The target was a lumazine-binding protein from Stappia indica, or possibly a single domain of it, and the binder was a nanobody.

Target sequence: MSAQLQESYRQVAAAAEAYAIAFHQGDTDELGRLFLPDCKLQFVEDGALRCFAASDWIDLVGSRASAAEQGHAPDFRLASLELAGPDCAAVTIEMTSPPNRFRDVLHLLRIDGTWRIVAKAFHRDLAG

Starting nanobody: EVQLVESGGGLVQAGGSLRLSCVASGITDFNYNHAWYRQPPGNERDWVATIGLYVTAYADSVKGRFTVSRDNAKNTLYLQMNSLEPEDTATYYCWDQNRSIWGQGTLVTVSS

Structure prediction before any mutation:
């Protein structure tokens, strides 16, 4: 694996993990840095598509107690990471934020030297 | 079979430093999420720090004073503890999140 490819993998993994930590802590400033403003978060509920703008979702995260404030440790795992060239990646990351367990599929692009989350689709279960 | 063994605990004066180690045996990879927890006398086990592949996170009570790190070649997790306070007195445990395995713990006592 070339040094450039290894560095891209590291940077994408770090961005995905930074997202998991920011969500755990309710860190809306960091979430705003990681997501593009127009990023859509999409999932299926009762057979229907649901869609949020990242900004609205970040506001919701900030409006309630975080998992960290509730005394939970961070609980996340990178399930897969695929580089699609020097500026495009896909990541699956699993996170538990009680009572929910999330399986997020993230698309990231490298824009002006920084990897940003540009799309998120996810599945939500009850933890445990 | 995987086992985690902590070491480096002991008695230290307030303001002092200690470095804890957690050595894993029976593992062929050590680059998954690991954490340190601590259990103060008579209390529940509290989260202290987590290390992922490339990022770290800390409980507010230790942020700026403690640093978690990992040496994958040695299958060893570290916790550097600086500016220790009596409230840091606890048994410290390492945690392998991927395997749901705890170490046996190492006692840290901070005297005033």
């Amino acid at each position: 694996m070339s040094a450039q490819l290894q560095e891209s993998y590291r940077q994408v993994a770090a961005a995905a993990e930074a997202y998991a930590i920011a969500f755990h802590q309710g860190d809306t400033d960091e979430l705003g840095r990681l997501f593009l403003p127009d990023c859509k978060l999409q999932f299926v509920e009762d057979g229907a598509l649901r869609c949020f703008a990242a900004s609205d979702w970040i506001d919701l995260v900030g409006s309630r107690a975080s998992a960290a404030e509730q005394g939970h440790a961070p609980d996340f795992r990178l399930a897969s990471l695929e580089l699609a060239g020097p500026d495009c990646a896909a990541v699956t990351i699993e996170m538990t934020s009680p009572p929910n367990r999330f399986r997020d599929v993230l698309h990231l692009l490298r824009i002006d030297g920084t990897w940003r989350i540009v799309a998120k689709a996810f599945h939500r279960d009850l933890a445990g | 079979e995987v086992q985690l063994v902590e070491s480096g605990g002991g008695l230290v004066q307030a303001g002092g430093s200690l470095r804890l180690s957690c050595v894993a045996s029976g593992i062929t990879d050590f680059n998954y999420n690991h954490a340190w927890y601590r259990q103060p006398p008579g209390n529940e086990r509290d989260w202290v720090a987590t290390i992922g592949l490339y990022v770290t996170a800390y409980a507010d009570s230790v942020k700026g004073r403690f640093t978690v790190s990992r040496d994958n070649a040695k299958n060893t997790l570290y916790l550097q503890m600086n500016s220790l306070e009596p409230e840091d007195t606890a048994t410290y445990y390492c945690w392998d999140q991927n395997r749901s395995i705890w170490g046996q713990g190492t006692l840290v006592t901070v005297s005033s």

The site combined a helical face of the target, running from Tyr9 through Glu17 to Gln25, with a neighboring stretch from Glu69 to Arg77 that was mostly loop and strand. Numbering is sequential along each chain and follows no antibody scheme. All structures and outcomes were computed rather than measured, with each effect judged by comparing predicted interfaces.

Step 1 combined p.Leu53Met and p.Val55Pro in the binder's CDR2. Both original residues lay against target Glu17 and hydrogen-bonded to it through their backbones. The modelled interface deteriorated sharply, and the starting design was retained. The variant could not be placed reliably. Proline lacks a backbone NH to offer a carboxylate, a plausible cause, although the two replacements were not separated.

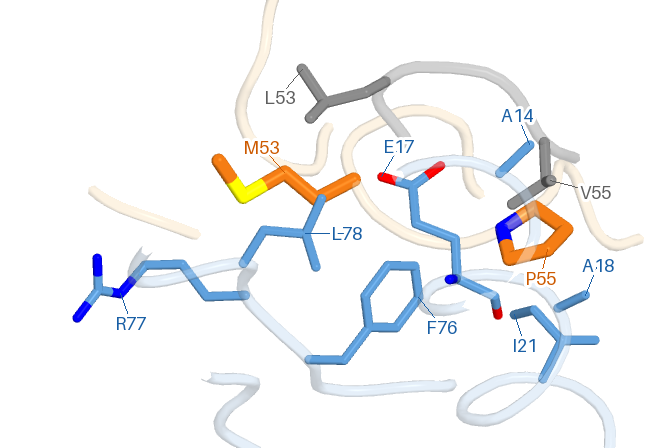
Replacements p.Leu53Met and p.Val55Pro near target Glu17, Ile21 and Phe76, with old side chains gray, new ones orange and target residues blue. Dashes in these pictures mark polar contacts in a single prediction; the description keeps to bonds found in a majority of the models.

Step 2 made p.Thr50Val in CDR2, where threonine rested on target Pro74. It came out behind in the prediction and was dropped. Valine, similar in shape, still touched Pro74, so the contacts did not explain the loss, though the missing hydroxyl may have mattered.

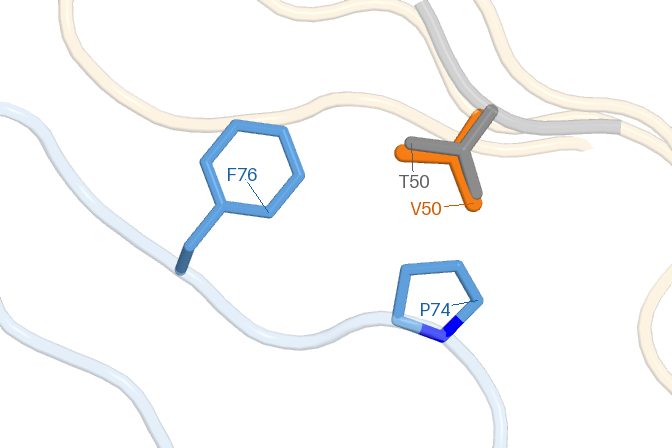
Replacement p.Thr50Val beside target Pro74 and Phe76.

Step 3 applied p.Leu53His to the leucine lying against target Glu17. This was predicted to diminish binding greatly and was not kept. No dependable binding geometry emerged, which left the cause unclear.

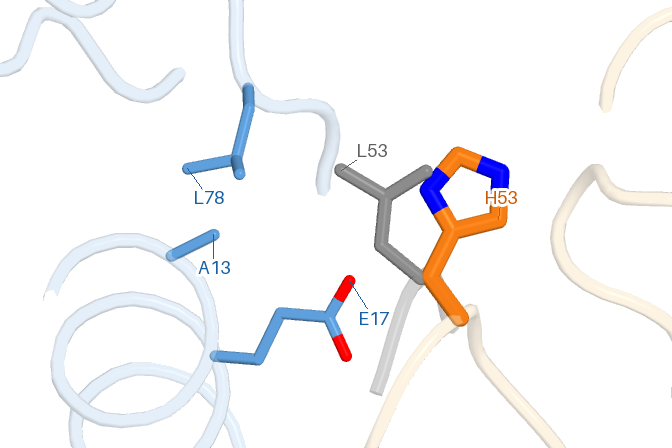
Replacement p.Leu53His with target Ala13, Glu17 and Leu78.

Step 4 paired p.Gly52Ala with p.Val55Ala in CDR2. The glycine had only grazed target Glu17 and Phe76, while the valine had both packed against Glu17 and bonded to it. The modelled interface improved, making this the best design so far. Binder Ala52 now leaned on Phe76, and Ala55 kept the backbone bond without the packing. The added methyl may have filled a small gap, but either replacement could have supplied the gain.

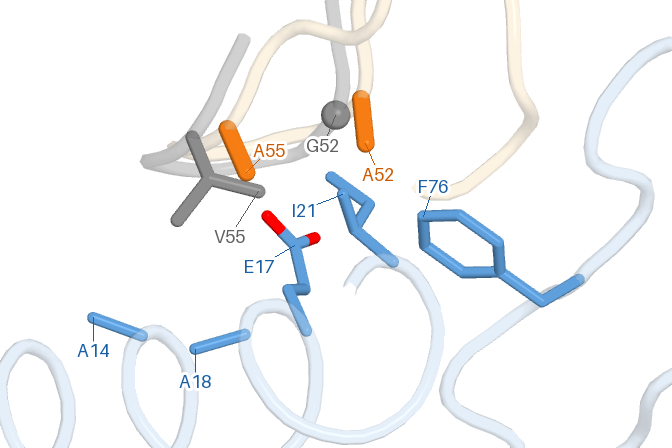
Replacements p.Gly52Ala and p.Val55Ala near target Glu17, Ile21 and Phe76.

Step 5 introduced p.Asn33Ser in CDR1 and p.Tyr54Asp in CDR2. The asparagine had hydrogen-bonded to the backbone of target Phe76. The tyrosine had covered target Arg10, Ala13, Ala14 and Glu17, with a backbone bond to the glutamate. A large predicted loss ruled the pair out. The binder shifted, its Ser33 touching Phe76 and its Asp54 only Ala14, and positions 54 and 55 lost their bonds to Glu17. A short acid probably substituted poorly for a broad ring beside a glutamate, though the serine may have contributed.

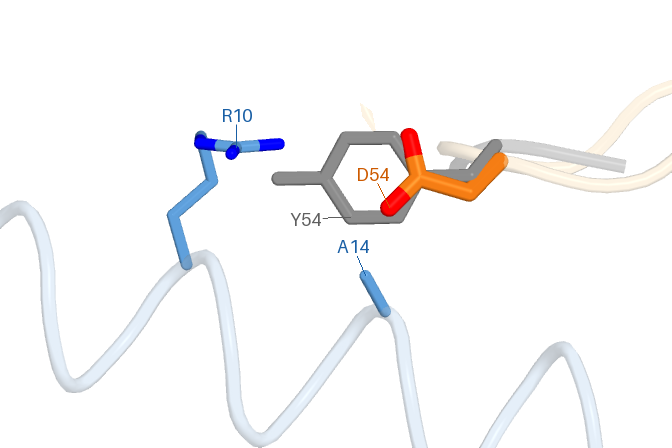
Replacement p.Tyr54Asp with target Arg10 and Ala14.

Step 6 tried p.Leu53His on the design carrying both new alanines, in which the leucine met target Glu17 only through a backbone bond. The prediction was essentially unchanged, so leucine stayed. Histidine preserved that bond, while binder Gln97 lost its hydrogen bond to target Asp75. The contrast with step 3 suggested that tolerance at position 53 depended on its neighbors.

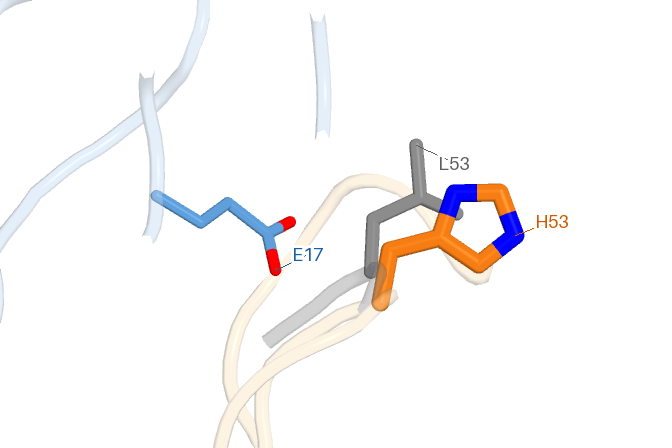
Replacement p.Leu53His beside target Glu17.

Step 7 brought p.Asn31Asp and p.Asn33Glu into CDR1. Binder Asn31 had brushed target Arg77 and Leu78, and Asn33 had bonded to the target's Phe76 backbone. The pair was computed to be strongly unfavorable and was discarded. The aspartate found no lasting partner, and the glutamate hardly reached Phe76. Losing the bond and adding negative charge near target Asp75 may both have been costly.

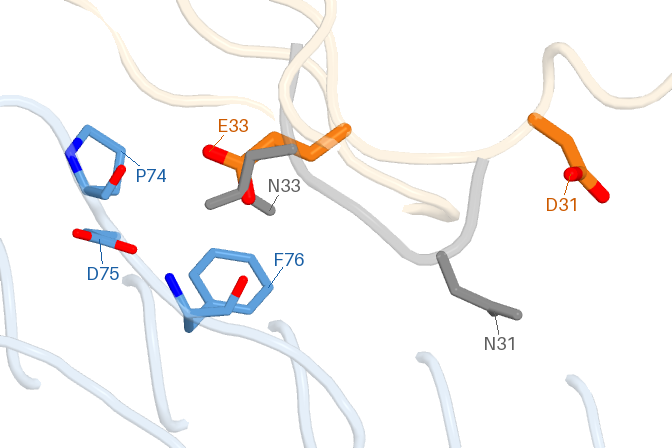
Replacements p.Asn31Asp and p.Asn33Glu with target Pro74, Asp75 and Phe76.

Step 8 made p.Ala57Phe in CDR2, where the methyl group sat against target Ile21. The variant came out far behind in the prediction, and alanine remained. The ring reached target Glu17, Ala18 and Ile21, but the binder moved: its Trp47, Thr50 and Gln97 parted from target His24, Pro74 and Asp75, respectively. The extra bulk seemed to have gained local contact at the expense of the wider fit.

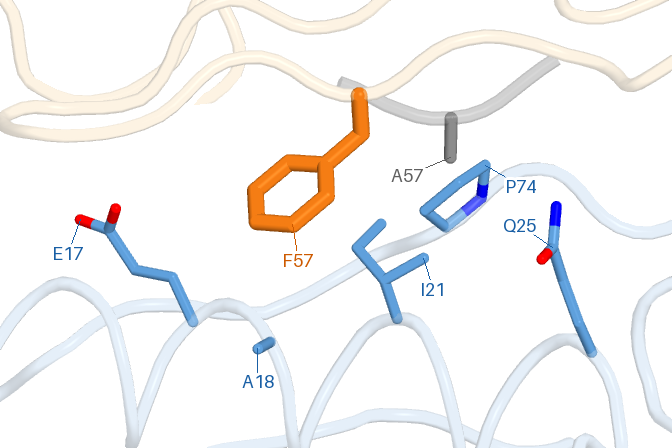
Replacement p.Ala57Phe among target Glu17, Ala18 and Ile21.

Step 9 tested p.Ala55Pro, at an alanine whose backbone bonded to target Glu17. The modelled interface deteriorated severely, and the replacement was rejected. No trustworthy placement was found. As in step 1, proline removed the amide hydrogen that the glutamate presumably needed, and it may also have distorted the loop.

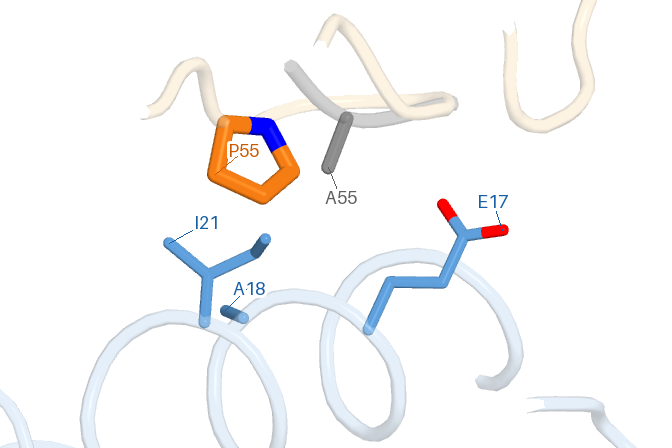
Replacement p.Ala55Pro near target Glu17, Ala18 and Ile21.

Step 10 introduced p.Tyr58Arg at a CDR2 residue that skimmed target Gln25. The change was computed to be neutral and was not adopted. Arginine likewise only skimmed Gln25, as might be expected at the rim of an interface. Elsewhere, binder Tyr32 lost contact with target Arg77.

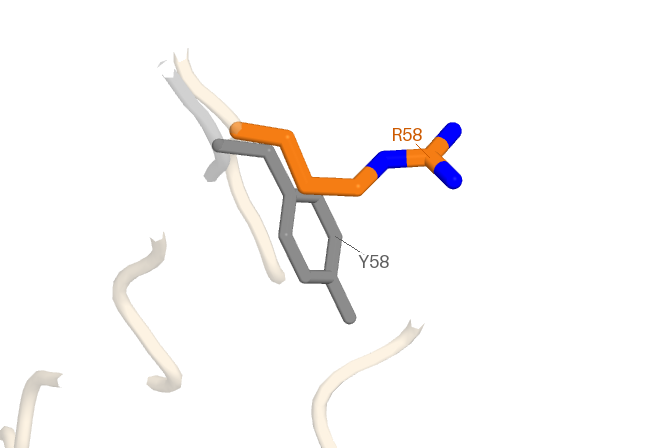
Replacement p.Tyr58Arg, with no target residue near enough to be drawn.

Step 11 joined p.Asn33Ser with p.Thr50Gly, altering the residues that bonded to target Phe76 and rested on target Pro74. The result was a predicted loss, and neither was kept. Serine scarcely met Phe76, glycine made no stable contact, and binder Tyr32 and Trp47 came away from target Arg77 and His24, respectively. Shortening both side chains probably left this part of the target undersupported.

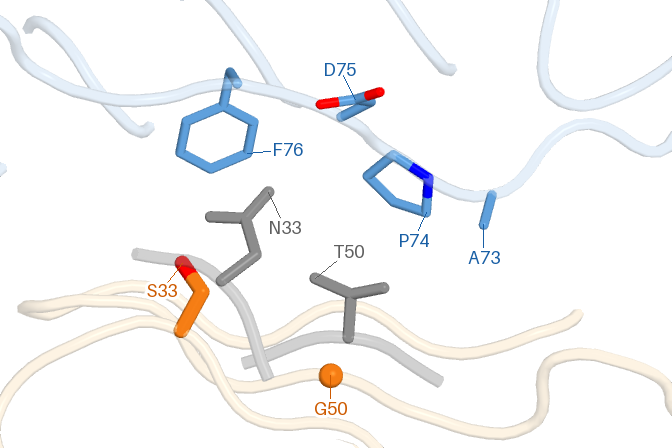
Replacements p.Asn33Ser and p.Thr50Gly along target Ala73 to Phe76.

Step 12 combined p.Asn31Glu and p.Tyr32Val. The asparagine had lightly touched target Arg77 and Leu78, and the tyrosine had lain against Arg77. The variant came out level in the prediction, leaving the best design so far in place. Neither new residue held a contact, which suggested that the tyrosine's packing was dispensable here.

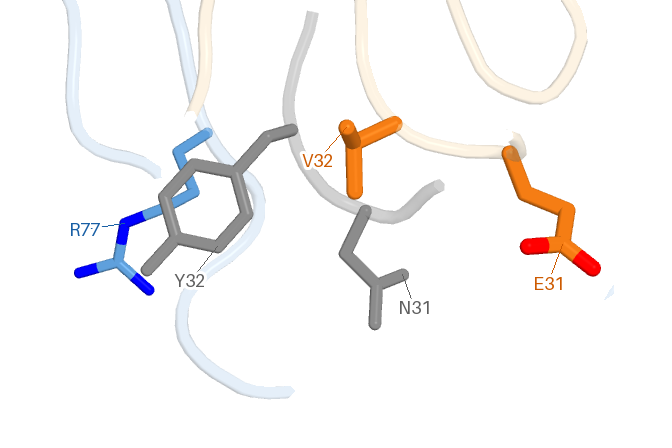
Replacements p.Asn31Glu and p.Tyr32Val with target Arg77.

Step 13 made p.Thr50Asp and p.Ala55Val, at the contact with target Pro74 and a backbone bond to target Glu17. Together they were predicted to diminish binding sharply and were set aside. The binder's position became uncertain. Since the starting design had accommodated Val55, a charge against the nonpolar proline was the likelier cause, although valine had not been tested alone alongside binder Ala52.

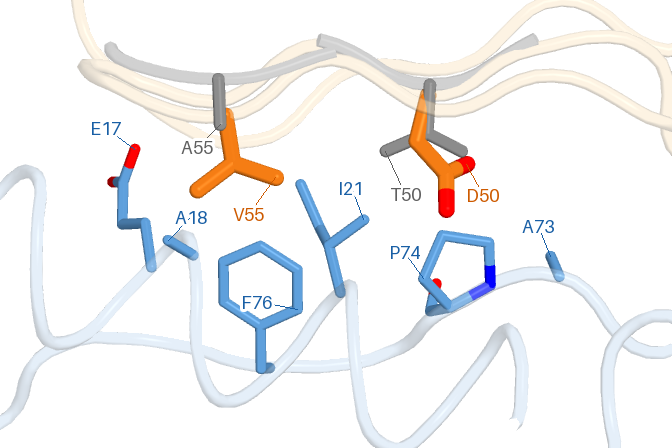
Replacements p.Thr50Asp and p.Ala55Val near target Glu17, Ile21 and Pro74.

Step 14 paired p.Asn33Leu with p.Ala55Ser, at residues hydrogen-bonded to target Phe76 and Glu17, respectively. The modelled interface held about steady, and the pair was not carried forward. Leucine traded the bond for packing on Phe76. Serine kept the backbone bond, added a side-chain bond to Glu17 and touched target Ile21, while binder Ala52 also reached Glu17. These extra contacts brought no evident advantage.

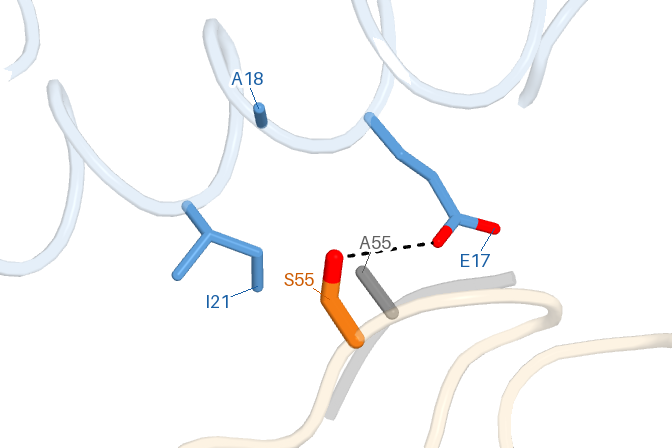
Replacement p.Ala55Ser beside target Glu17, Ala18 and Ile21.

Step 15 applied p.Asn33Arg to the asparagine bonded to the backbone of target Phe76. It was computed to be unfavorable and was dropped. Arginine kept the bond and lay against Phe76, but binder Tyr32, Ala52 and Gln97 lost their respective contacts with target Arg77, Phe76 and Asp75. Binder Asp60 also came close to the like-charged target Glu69. The long side chain may have crowded its neighbors.

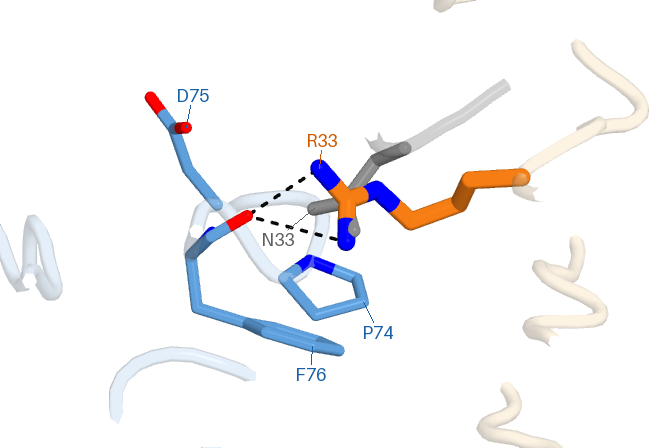
Replacement p.Asn33Arg with target Pro74, Asp75 and Phe76.

Step 16 introduced p.Asn31Thr and p.Leu53Gln. The asparagine had grazed target Arg77 and Leu78, and the leucine's backbone had bonded to target Glu17. The pair came out ahead in the prediction and became the best design so far. Threonine had no persistent contact and glutamine kept the same backbone bond, so the contacts neither explained the gain nor assigned it to one replacement.

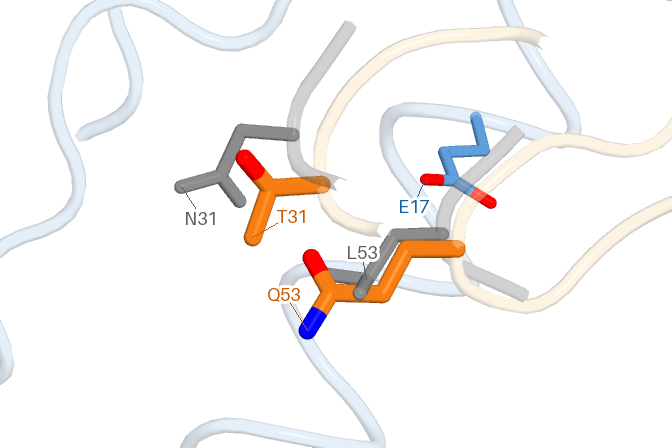
Replacements p.Asn31Thr and p.Leu53Gln with target Glu17.

Step 17 made p.Asn33Leu alone on this new background, where the asparagine both touched target Phe76 and bonded to its backbone. The replacement was predicted to boost binding and was kept. Leucine gave up the bond and settled against target Asp75 and Phe76, suggesting that a snug nonpolar fit was worth more here. In step 14, binder Ser55 or the different residues at 31 and 53 may have masked that benefit.

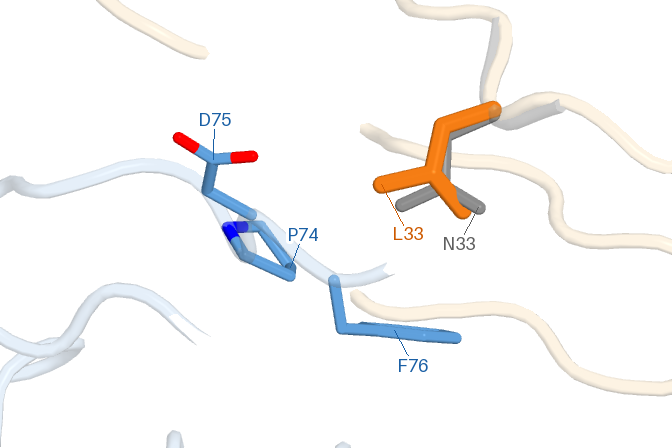
Replacement p.Asn33Leu beside target Pro74, Asp75 and Phe76.

Step 18 combined p.Asp29Pro in CDR1 with p.Gln97Asn in CDR3. The aspartate had no regular partner, whereas the glutamine bonded to the backbone of target Phe76. The predicted loss was large, and both were rejected. Proline made no lasting contact, asparagine bonded to target Asp75 instead, and binder Thr31 and Tyr32 lost the hydrogen bonding and packing they had by then with target Arg77. The shorter amide may have fallen short of Phe76, or proline may have reshaped CDR1.

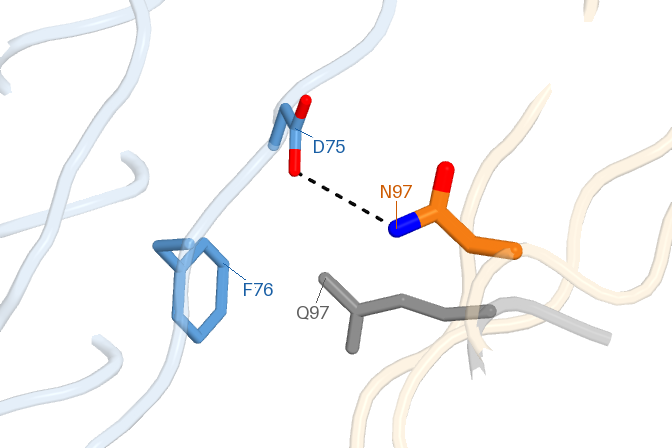
Replacement p.Gln97Asn near target Asp75 and Phe76.

The best design overall came from step 17 and carried p.Asn31Thr, p.Asn33Leu, p.Gly52Ala, p.Leu53Gln and p.Val55Ala. It came out far ahead of the start in the prediction, with a confidently modelled interface.

Final nanobody: EVQLVESGGGLVQAGGSLRLSCVASGITDFTYLHAWYRQPPGNERDWVATIAQYATAYADSVKGRFTVSRDNAKNTLYLQMNSLEPEDTATYYCWDQNRSIWGQGTLVTVSS

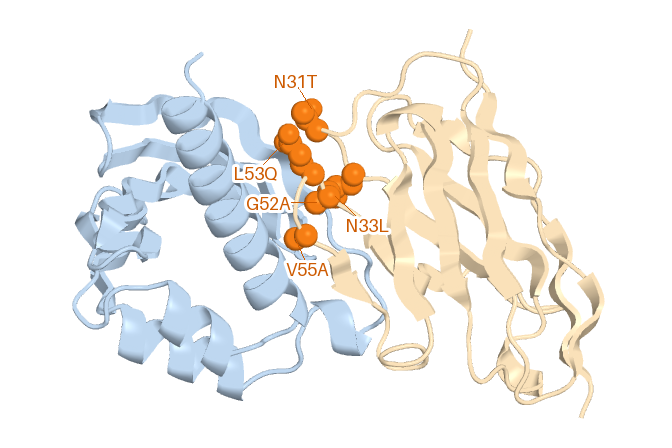
The whole final complex, with the target pale blue, the binder pale orange and side chains that differ from the start as orange spheres.

The predictions favored a binder that presented the backbone of its residues 53 to 55 to target Glu17 and laid its aromatic Tyr54 along the helix. Around that anchor they favored small side chains at 52, 55 and 57, with binder Ala52 on target Glu17 and Phe76 and binder Ala57 on target Ile21. Polar Gln53 and Thr31 were favored as a pair, the threonine eventually bonding to target Arg77.

Along the target's loop and strand, the preferred binder had threonine at 50 against Pro74, a medium-sized nonpolar leucine at 33 against Asp75 and Phe76, and glutamine at 97 reaching the Phe76 backbone. In the binder's framework, Trp47 covered target His24 and His72 to Pro74, and Lys63 bonded to target Gln25, though neither was varied. The predictions argued against proline at 55, a bulky ring at 57, arginine at 33 and valine at 50. Acids at 33, 50 or 54 and shortened side chains at 33, 50 or 97 also looked best avoided, although each was seen only alongside another replacement.